# Reading a minibinder's interface with Cmr5

The target is Cmr5 from Actinomycetes, a protein associated with type III-B CRISPR systems. The binding site is mostly helical, with a largely nonpolar stretch flanked by charged side chains. The binder has 67 residues and meets this surface with two helices.

Target sequence: MDQAMALAAKDMLPEKIGKELRTRYRQLPVMLHTAGLAATYAFVLSKRDDSALGTAYRKVADGIRKHIGDRALIGGRTHWGDDFELLEALAQANRSDYMRASAEIFALATWLSRLAEARFRDANADSGTAAGEPQPSGEETT

Starting binder sequence: SSKEARMESLESFLMKQLEPFVAEYKEKIKAAKDDDEDEDEEEVAKELANAPKDVEKFLEKLLEKSQ

The predicted pose of the binder on its target:
């Protein structure tokens, strides 16, 4: 289950993750915990556009919808006509379905945040662009 | 219309969920300002604090497009 969740999260990430995206992925689990699944999903839907950031939010929205359908978490449904239909279904879901969907999406978002952080750190470690202070440890030995 | 009523009901439900998050997150913004890389976190925090307004506009656009 954890491997499947990690793979689903990996599919939701852009290949390159800058500081702006990394911070937003960090905050996604916080929003899910505090505001809940329906409100978080609505927010993610509202931020979609053609920018790099808006495209990342689109991937998150698509990933949430796909996971809920793949796991049949809300009403036993596996397919949603559009994102508004799912949003409405979340608002009307019975408590048991909603709690289960919320828990799985929170776990997914936690993986997303971890993978995004790792990808961000790999990119910065290779480039040495952290605050314009490249500090290769090996320089001192020569 | 009944679609307008459904949208208002959904909006009300969503705003009720967003209110405590916004209040709590504003306190987190104050704490995060002590870190030296928090300009991006401050920008994200402003974005998240605006979530109710952004969701409201999104729902209005959906209703407008559907009519």
């Amino acid at each position: 289950m954890d491997q499947a969740m990690a793979l689903a999260a990996k599919d939701m990430l852009p290949e390159k993750i800058g500081k702006e995206l990394r911070t937003r992925y960090r905050q996604l689990p916080v929003m899910l915990h505090t505001a809940g699944l329906a409100a978080t999903y609505a927010f993610v839907l509202s931020k979609r556009d053609d920018s790099a950031l808006g495209t990342a939010y689109r991937k998150v929205a698509d990933g949430i919808r796909k996971h809920i359908g793949d796991r049949a978490l809300i009403g036993g449904r596996t397919h949603w006509g559009d994102d508004f239909e799912l949003l409405e279904a979340l608002a009307q879901a019975n408590r048991s379905d909603y709690m289960r969907a919320s828990a799985e999406i929170f776990a997914l978002a936690t993986w997303l945040s971890r993978l995004a952080e790792a990808r961000f750190r790999d990119a910065n470690a290779d480039s040495g662009t952290a605050a314009g202070e490249p500090q290769p440890s090996g320089e001192e030995t020569t | 219309s009944s679609k307008e009523a459904r949208m208002e009901s959904l909006e009300s439900f969503l705003m009720k969920q967003l209110e405590p998050f916004v209040a709590e997150y504003k306190e987190k913004i104050k704490a995060a300002k002590d870190d030296d890389e928090d300009e991006d976190e401050e920008e994200v925090a402003k974005e998240l604090a605006n979530a109710p307004k952004d969701v409201e506009k999104f729902l209005e656009k959906l209703l407008e497009k559907s009519q």

Every structure and outcome here comes from prediction rather than measurement, so real binding may differ. All mutations are in the binder, and each variant is made from and compared with the working design, the best one so far.

## The charged rim and its neighbours

Q: R6, on the binder's first helix, forms a salt bridge with target E88. What does R6K do?

A: The calculation rates it about the same, so the working design stays. Lysine keeps the bridge, suggesting that either positive side chain can serve here.

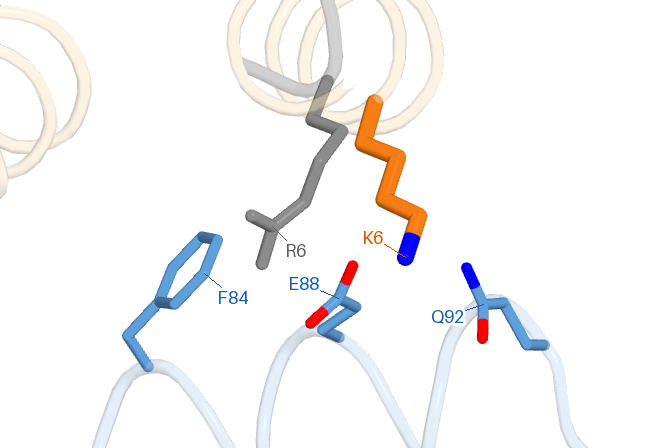
R6K near target F84, E88 and Q92, with the old side chain gray, the new one orange and target residues blue. Dashes in these pictures mark polar contacts in a single prediction; the description keeps to bonds found in a majority of the models.

Q: F13, on the first helix, rests on target A91. On the second, V44 lies against target T23 and R24, and L48 against target F43. How does F13Y+V44S+L48N fare?

A: It is expected to be a stronger binder and becomes the working design. Y13 stays on A91, S44 keeps R24, and N48 only grazes target Q27 and F43. Binder R6 and F58 gain contacts with target F84 and D83 respectively, while binder E47 loses those with target F43, K47 and Y57. Polar side chains may suit the rim near R24, but no single mutation can be credited.

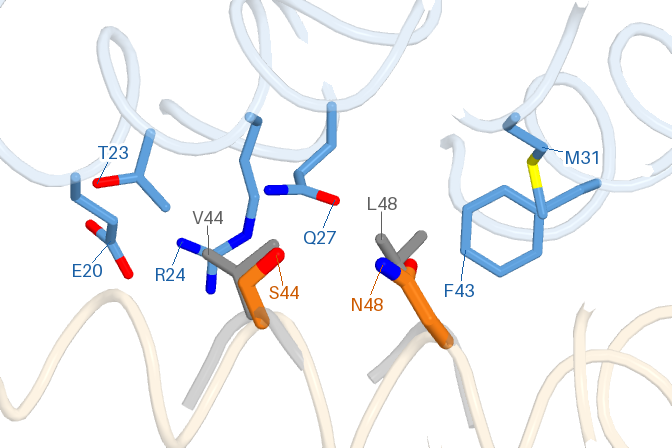
V44S and L48N with target E20, T23, R24, Q27, M31 and F43.

Q: On the second helix, E42 has no lasting target contact and E43 just brushes target R24. What comes of E42I+E43S?

A: The predicted standing hardly moves, and neither mutation is kept. I42 also stays clear of the target. S43 hydrogen-bonds to R24, but binder F58 loses target D83, so a new bond need not bring a net gain.

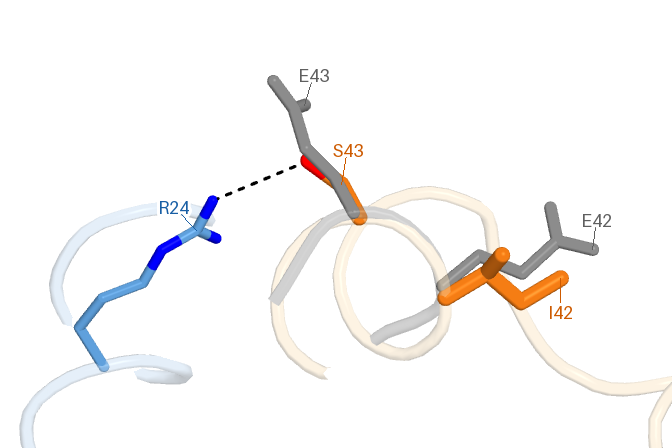
E43S and E42I beside target R24.

Q: Along the same helix, E41 pairs with target R26, N50 makes no regular contact, and L62 touches target D83 and F84. What about E41I+N50G+L62M?

A: The calculation disfavors it. I41 gives up the salt bridge and barely reaches target T23, G50 makes no contact, and M62 keeps only F84. Binder K3 and R6 also lose F84. The missing charge pair could be responsible, as could glycine's tendency to loosen a helix.

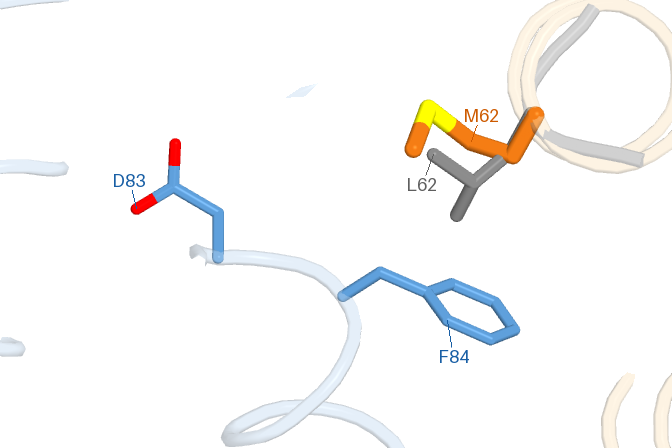
L62M beside target D83 and F84.

## The nonpolar face

Q: F58, on the second helix, lies against target L45, S46 and D83. How does F58L compare?

A: A weaker binder is expected. Leucine retains L45 and S46 and picks up target A42, but no longer reaches D83. The ring's longer reach may help, at least in this working design.

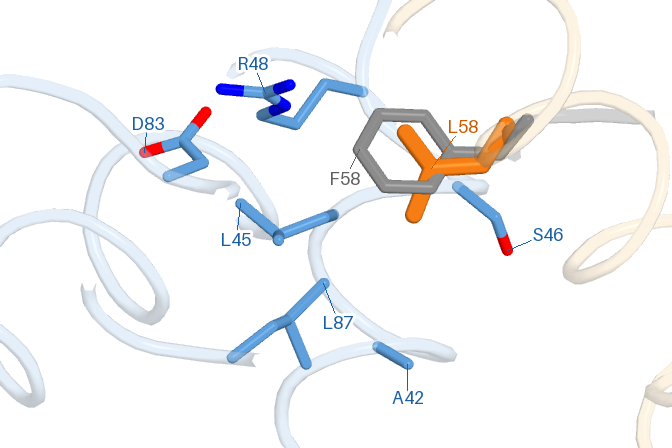
F58L among target A42, L45, S46, R48, D83 and L87.

Q: Binder Y13 sits on target A91. What happens with Y13I?

A: This variant is disfavored by the calculation. I13 still touches A91, and binder Q17 gains a hydrogen bond to the backbone of target A39, so the contacts alone do not explain the result. Perhaps a flat ring covers the small alanine better than a branched side chain does.

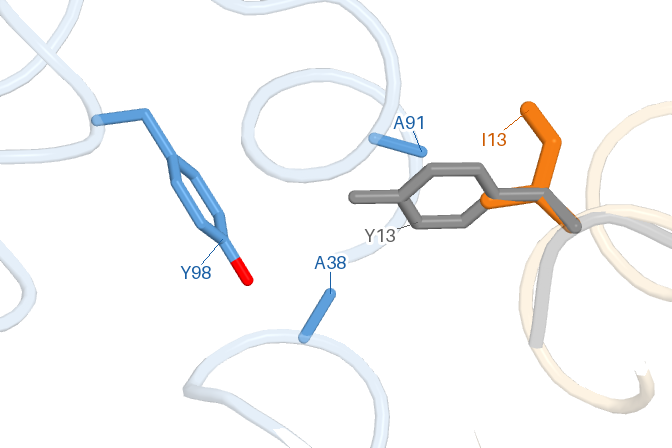
Y13I with target A38, A91 and Y98.

Q: On the first helix, R6 touches target F84 and bridges to target E88, while L18 rests on target A39. What follows from R6N+L18K?

A: It is expected to be a much weaker binder. The model cannot place it reliably, so no new contacts can be read. Asparagine removes the charge facing E88 and lysine brings a charge to a nonpolar spot; either could be costly.

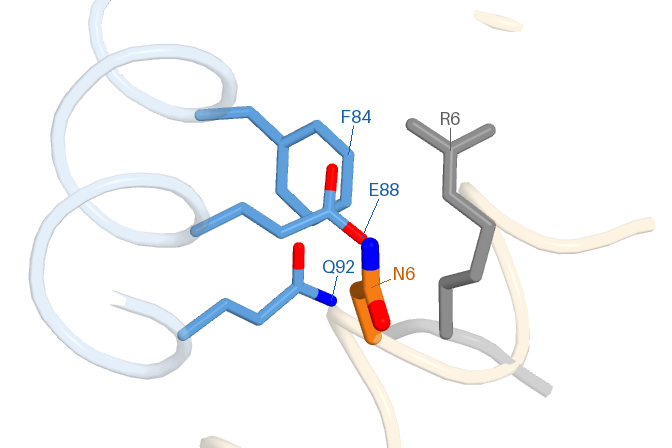
R6N near target F84, E88 and Q92, with the variant overlaid on the earlier design's pose.

## The arginine edge and the alanine patch

Q: Binder E43 makes only glancing contact with target R24. What does reversing its charge with E43R do?

A: The calculation is essentially indifferent, and E43 stays. R43 forms a salt bridge with target E20 but also approaches the positive R24, while binder D40 gains bonds to target T23 and R24. Attraction and repulsion may roughly cancel.

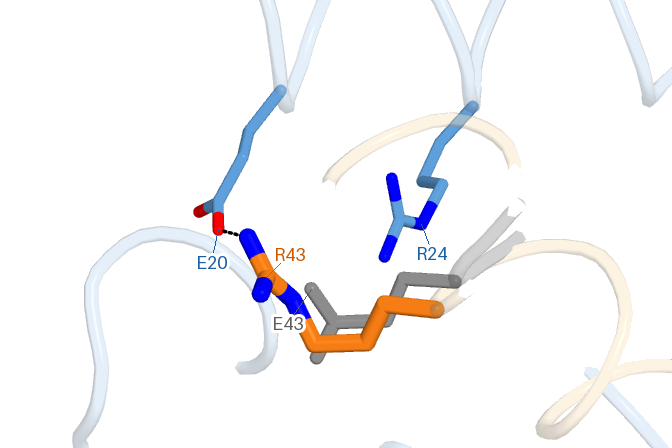
E43R with target E20 and R24.

Q: Y25, on the first helix, hydrogen-bonds to target Q27 and lies against it and target V30. Binder E41 and E47 form salt bridges with target R26 and R24 respectively. How does Y25K+E41M+E47Q fare?

A: The calculation strongly disfavors it. K25 keeps only the hydrogen bond, M41 loses touch with the target, and Q47 offers R24 a neutral hydrogen bond. Removing two acids and adding a base probably suits this arginine-bearing edge poorly, though the shares of the loss are unknown.

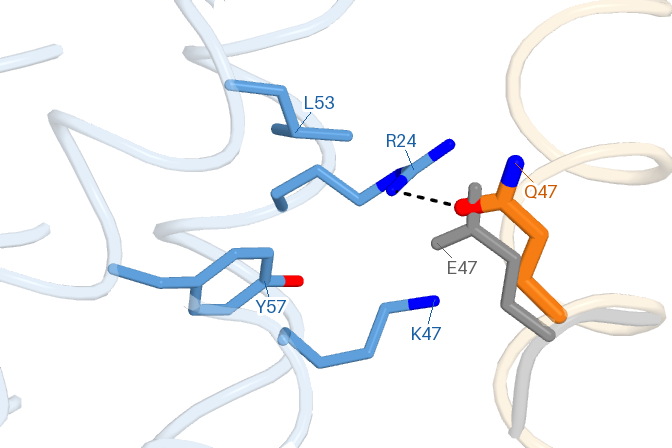
E47Q with target R24, K47, L53 and Y57.

Q: On the first helix, L14 nestles against target A38, A39 and A42, and E24 hydrogen-bonds to target T34. What is the effect of L14Y+E24S?

A: A far weaker binder is predicted. Y14 loses A39 and reaches target L87, hydrogen-bonding to its backbone, while S24 scarcely meets T34. The alanine patch may fit leucine better than a long polar ring, but the lost bond to T34 could also matter.

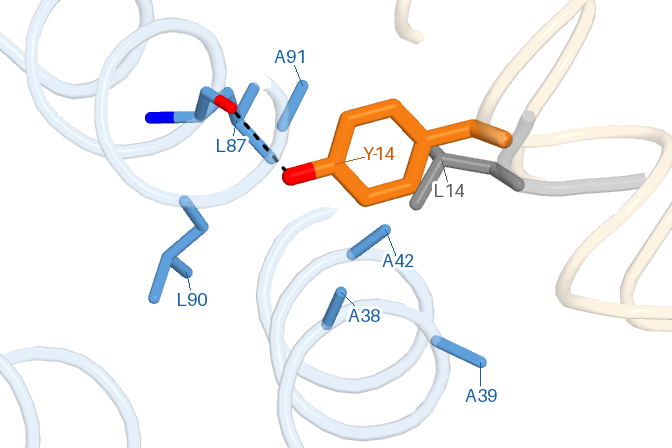
L14Y among target A38, A39, A42, L87, L90 and A91.

Q: Binder E41 pairs with target R26. What does E41R do alone?

A: It is heavily disfavored by the calculation. R41 puts a positive charge close to R26, and binder R6 and F58 lose their hold on target F84 and D83 respectively. Turning attraction into repulsion is the likely cause. A need for an acid here also fits the outcomes of the variants containing E41I and E41M.

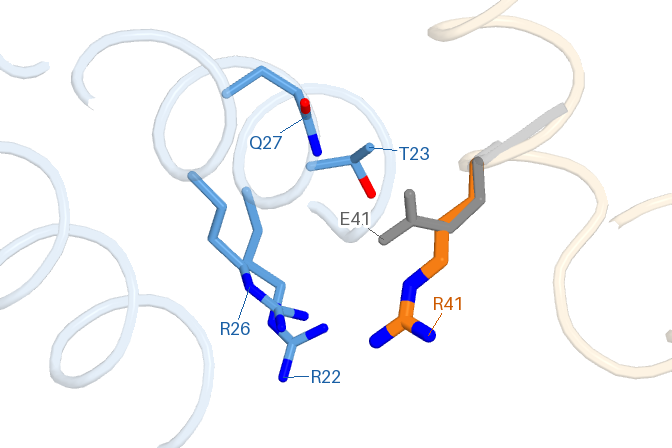
E41R with target R22, T23, R26 and Q27.

Q: Binder L14 covers target A38, A39 and A42, loop residue D38 bridges to target K19, and second-helix L59 grazes target L87. Where does L14A+D38M+L59H land?

A: It is expected to be a much weaker binder, and the model finds no dependable placement for it. Alanine at position 14 may leave a gap over the patch. Together with L14Y, this hints that size matters there, although both variants carry other mutations.

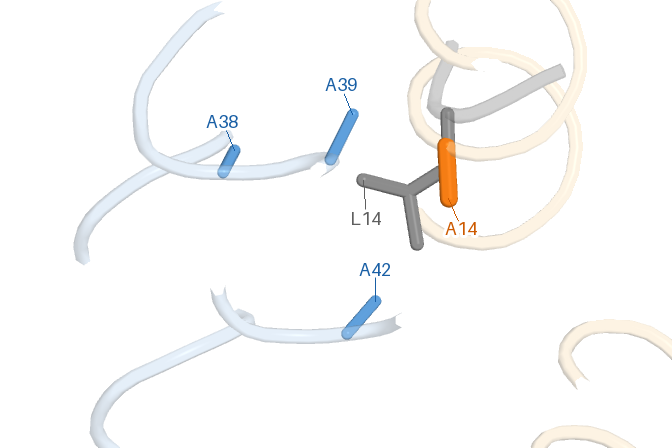
L14A facing target A38, A39 and A42.

## Around target Q27 and F84

Q: On the first helix, K3 touches target F84, P20 brushes target T34, and Y25 contacts target Q27 and V30. What results from K3M+P20A+Y25K?

A: The calculation disfavors this combination. M3 still touches F84, A20 has no lasting contact, and K25 bonds to Q27 but loses the tyrosine's packing. Binder E47 regains its hydrogen bond to target Y57, while binder F58 loses target D83. Lysine may be unwelcome near the target's arginines, but Y25K is never tested alone.

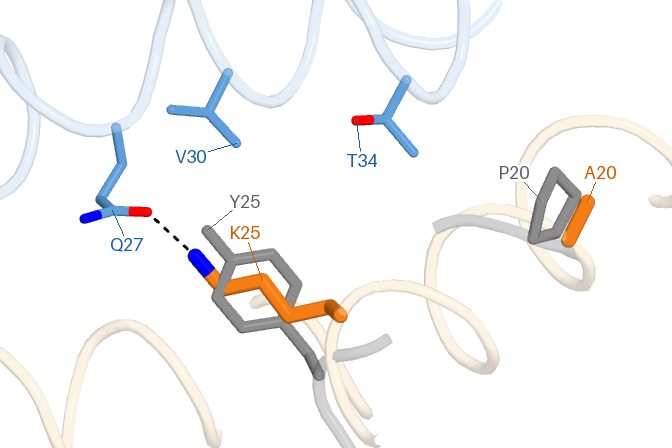
Y25K and P20A with target Q27, V30 and T34.

Q: A45, on the binder's second helix, has no regular contact with the target. What does A45Y bring?

A: It is favored by the calculation and joins the working design. Y45 reaches target Q27, though only lightly. The ring may cover surface that alanine cannot, but so faint a contact leaves the reason uncertain.

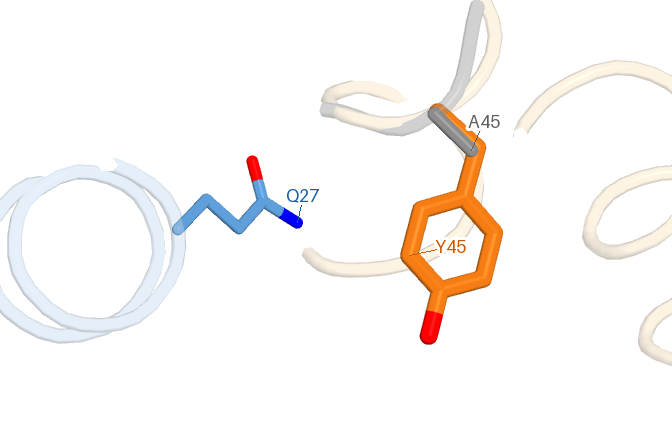
A45Y beside target Q27.

Q: Binder D38 now only skims target K19, and binder L62 lies against target D83 and F84. How does D38P+L62M compare?

A: The two designs come out about level, so neither mutation is adopted. P38 leaves the target and M62 keeps only F84. Binder D40 gains a hydrogen bond to target T23, while binder K3, R6 and F58 lose contacts around F84 and D83. Both mutated positions appear to have some latitude.

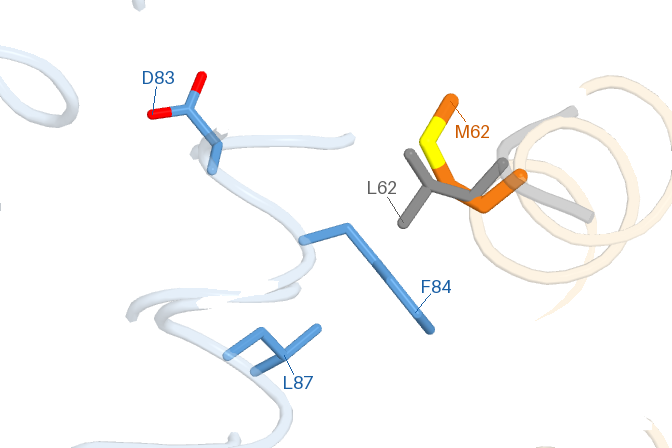
L62M with target D83, F84 and L87.

Q: M7, on the first helix, rests on target F84, while binder Y25 now barely meets target Q27 and V30. What about M7F+Y25S?

A: A stronger binder is expected, and both mutations are carried forward. F7 lies against F84, which binder K3 no longer touches. S25 makes no lasting contact, and binder Y45 settles more fully on Q27. Pairing two aromatic rings may help, as may making room for Y45; this variant cannot separate the two.

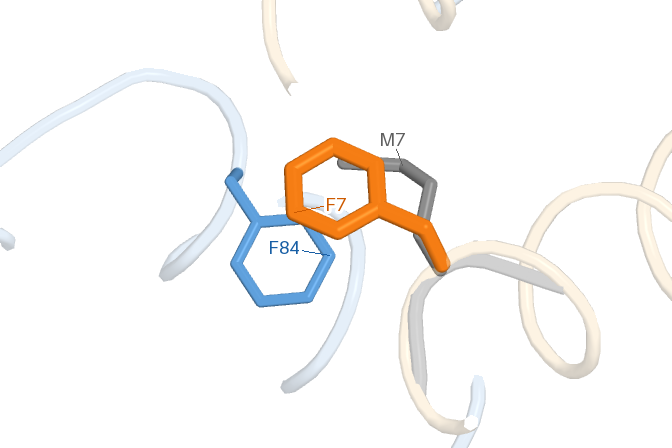
M7F against target F84.

## The far end of the second helix

Q: Binder E43 grazes target R24, binder D54 bridges to target K47, and binder F58 lies on target L45, S46 and D83. What comes of E43S+D54S+F58L?

A: The calculation strongly disfavors it and cannot position the binder with confidence. E43S was tolerated in an earlier pair, so suspicion falls on removing the acid opposite K47, on shrinking F58, or on the combination.

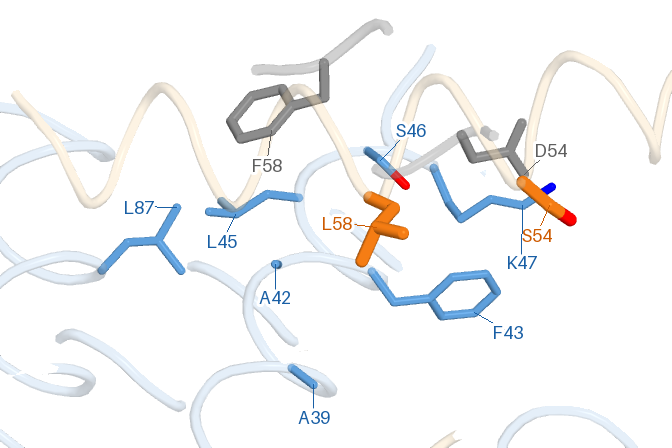
F58L and D54S with target A39, A42, F43, L45, S46, K47 and L87, the variant overlaid on the earlier design's pose.

Q: With binder F58 still on target L45, S46 and D83, what does F58L alone do in the present working design?

A: It is rated about even, and F58 stays. Leucine again trades D83 for target A42, and binder V55 loses target F43. The same mutation was disfavored earlier, so its cost seems to depend on the surrounding design. This points toward D54S in the preceding variant, without isolating it.

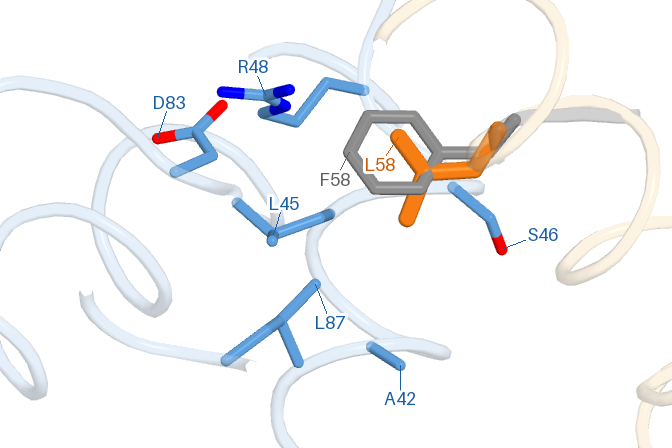
F58L among target A42, L45, S46, R48, D83 and L87.

## What the target wants

The best design carries M7F+F13Y+Y25S+V44S+A45Y+L48N. It is expected to be a much stronger binder than the starting design, and its interface is predicted with confidence.

Final binder sequence: SSKEARFESLESYLMKQLEPFVAESKEKIKAAKDDDEDEDEEESYKENANAPKDVEKFLEKLLEKSQ

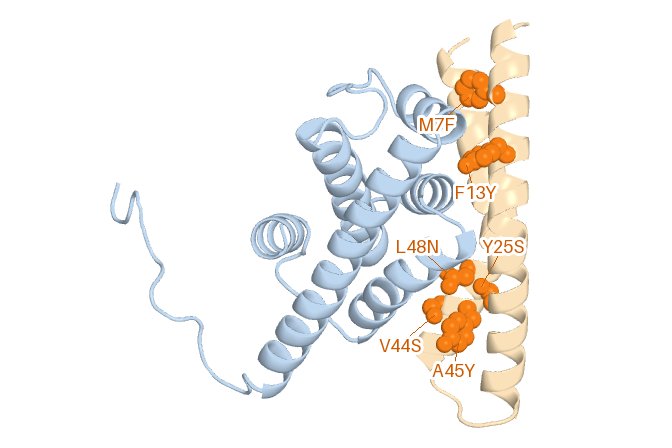
The final complex, with the target pale blue, the binder pale orange and side chains that differ from the start as orange spheres.

The predictions favor a nonpolar centre. Binder L14 and L18 cover target A38, A39 and A42, while F7, L10 and L62 gather around target F84. An aromatic ring is preferred over isoleucine at binder position 13, above target A91, and phenylalanine is the safer choice at 58. Binder F21 lies on target M31, T34 and A35, and A51 and V55 on target F43, though these binder positions are never varied.

At the rim, the predictions favor complementary charges. The clearest case is an acid at binder position 41 facing target R26. Binder E47 and D54 pair with target R24 and K47, and either arginine or lysine at binder position 6 serves target E88. Tyrosine at 45 is favored beside target Q27, and small polar residues at 25, 44 and 48 are accepted as parts of favored combinations.

Above all, the calculation argues against a positive charge at binder position 41. With less certainty, because the mutations come in groups, it also disfavors resizing L14, placing lysine at 18 or 25, and removing the acids that face the target's basic residues.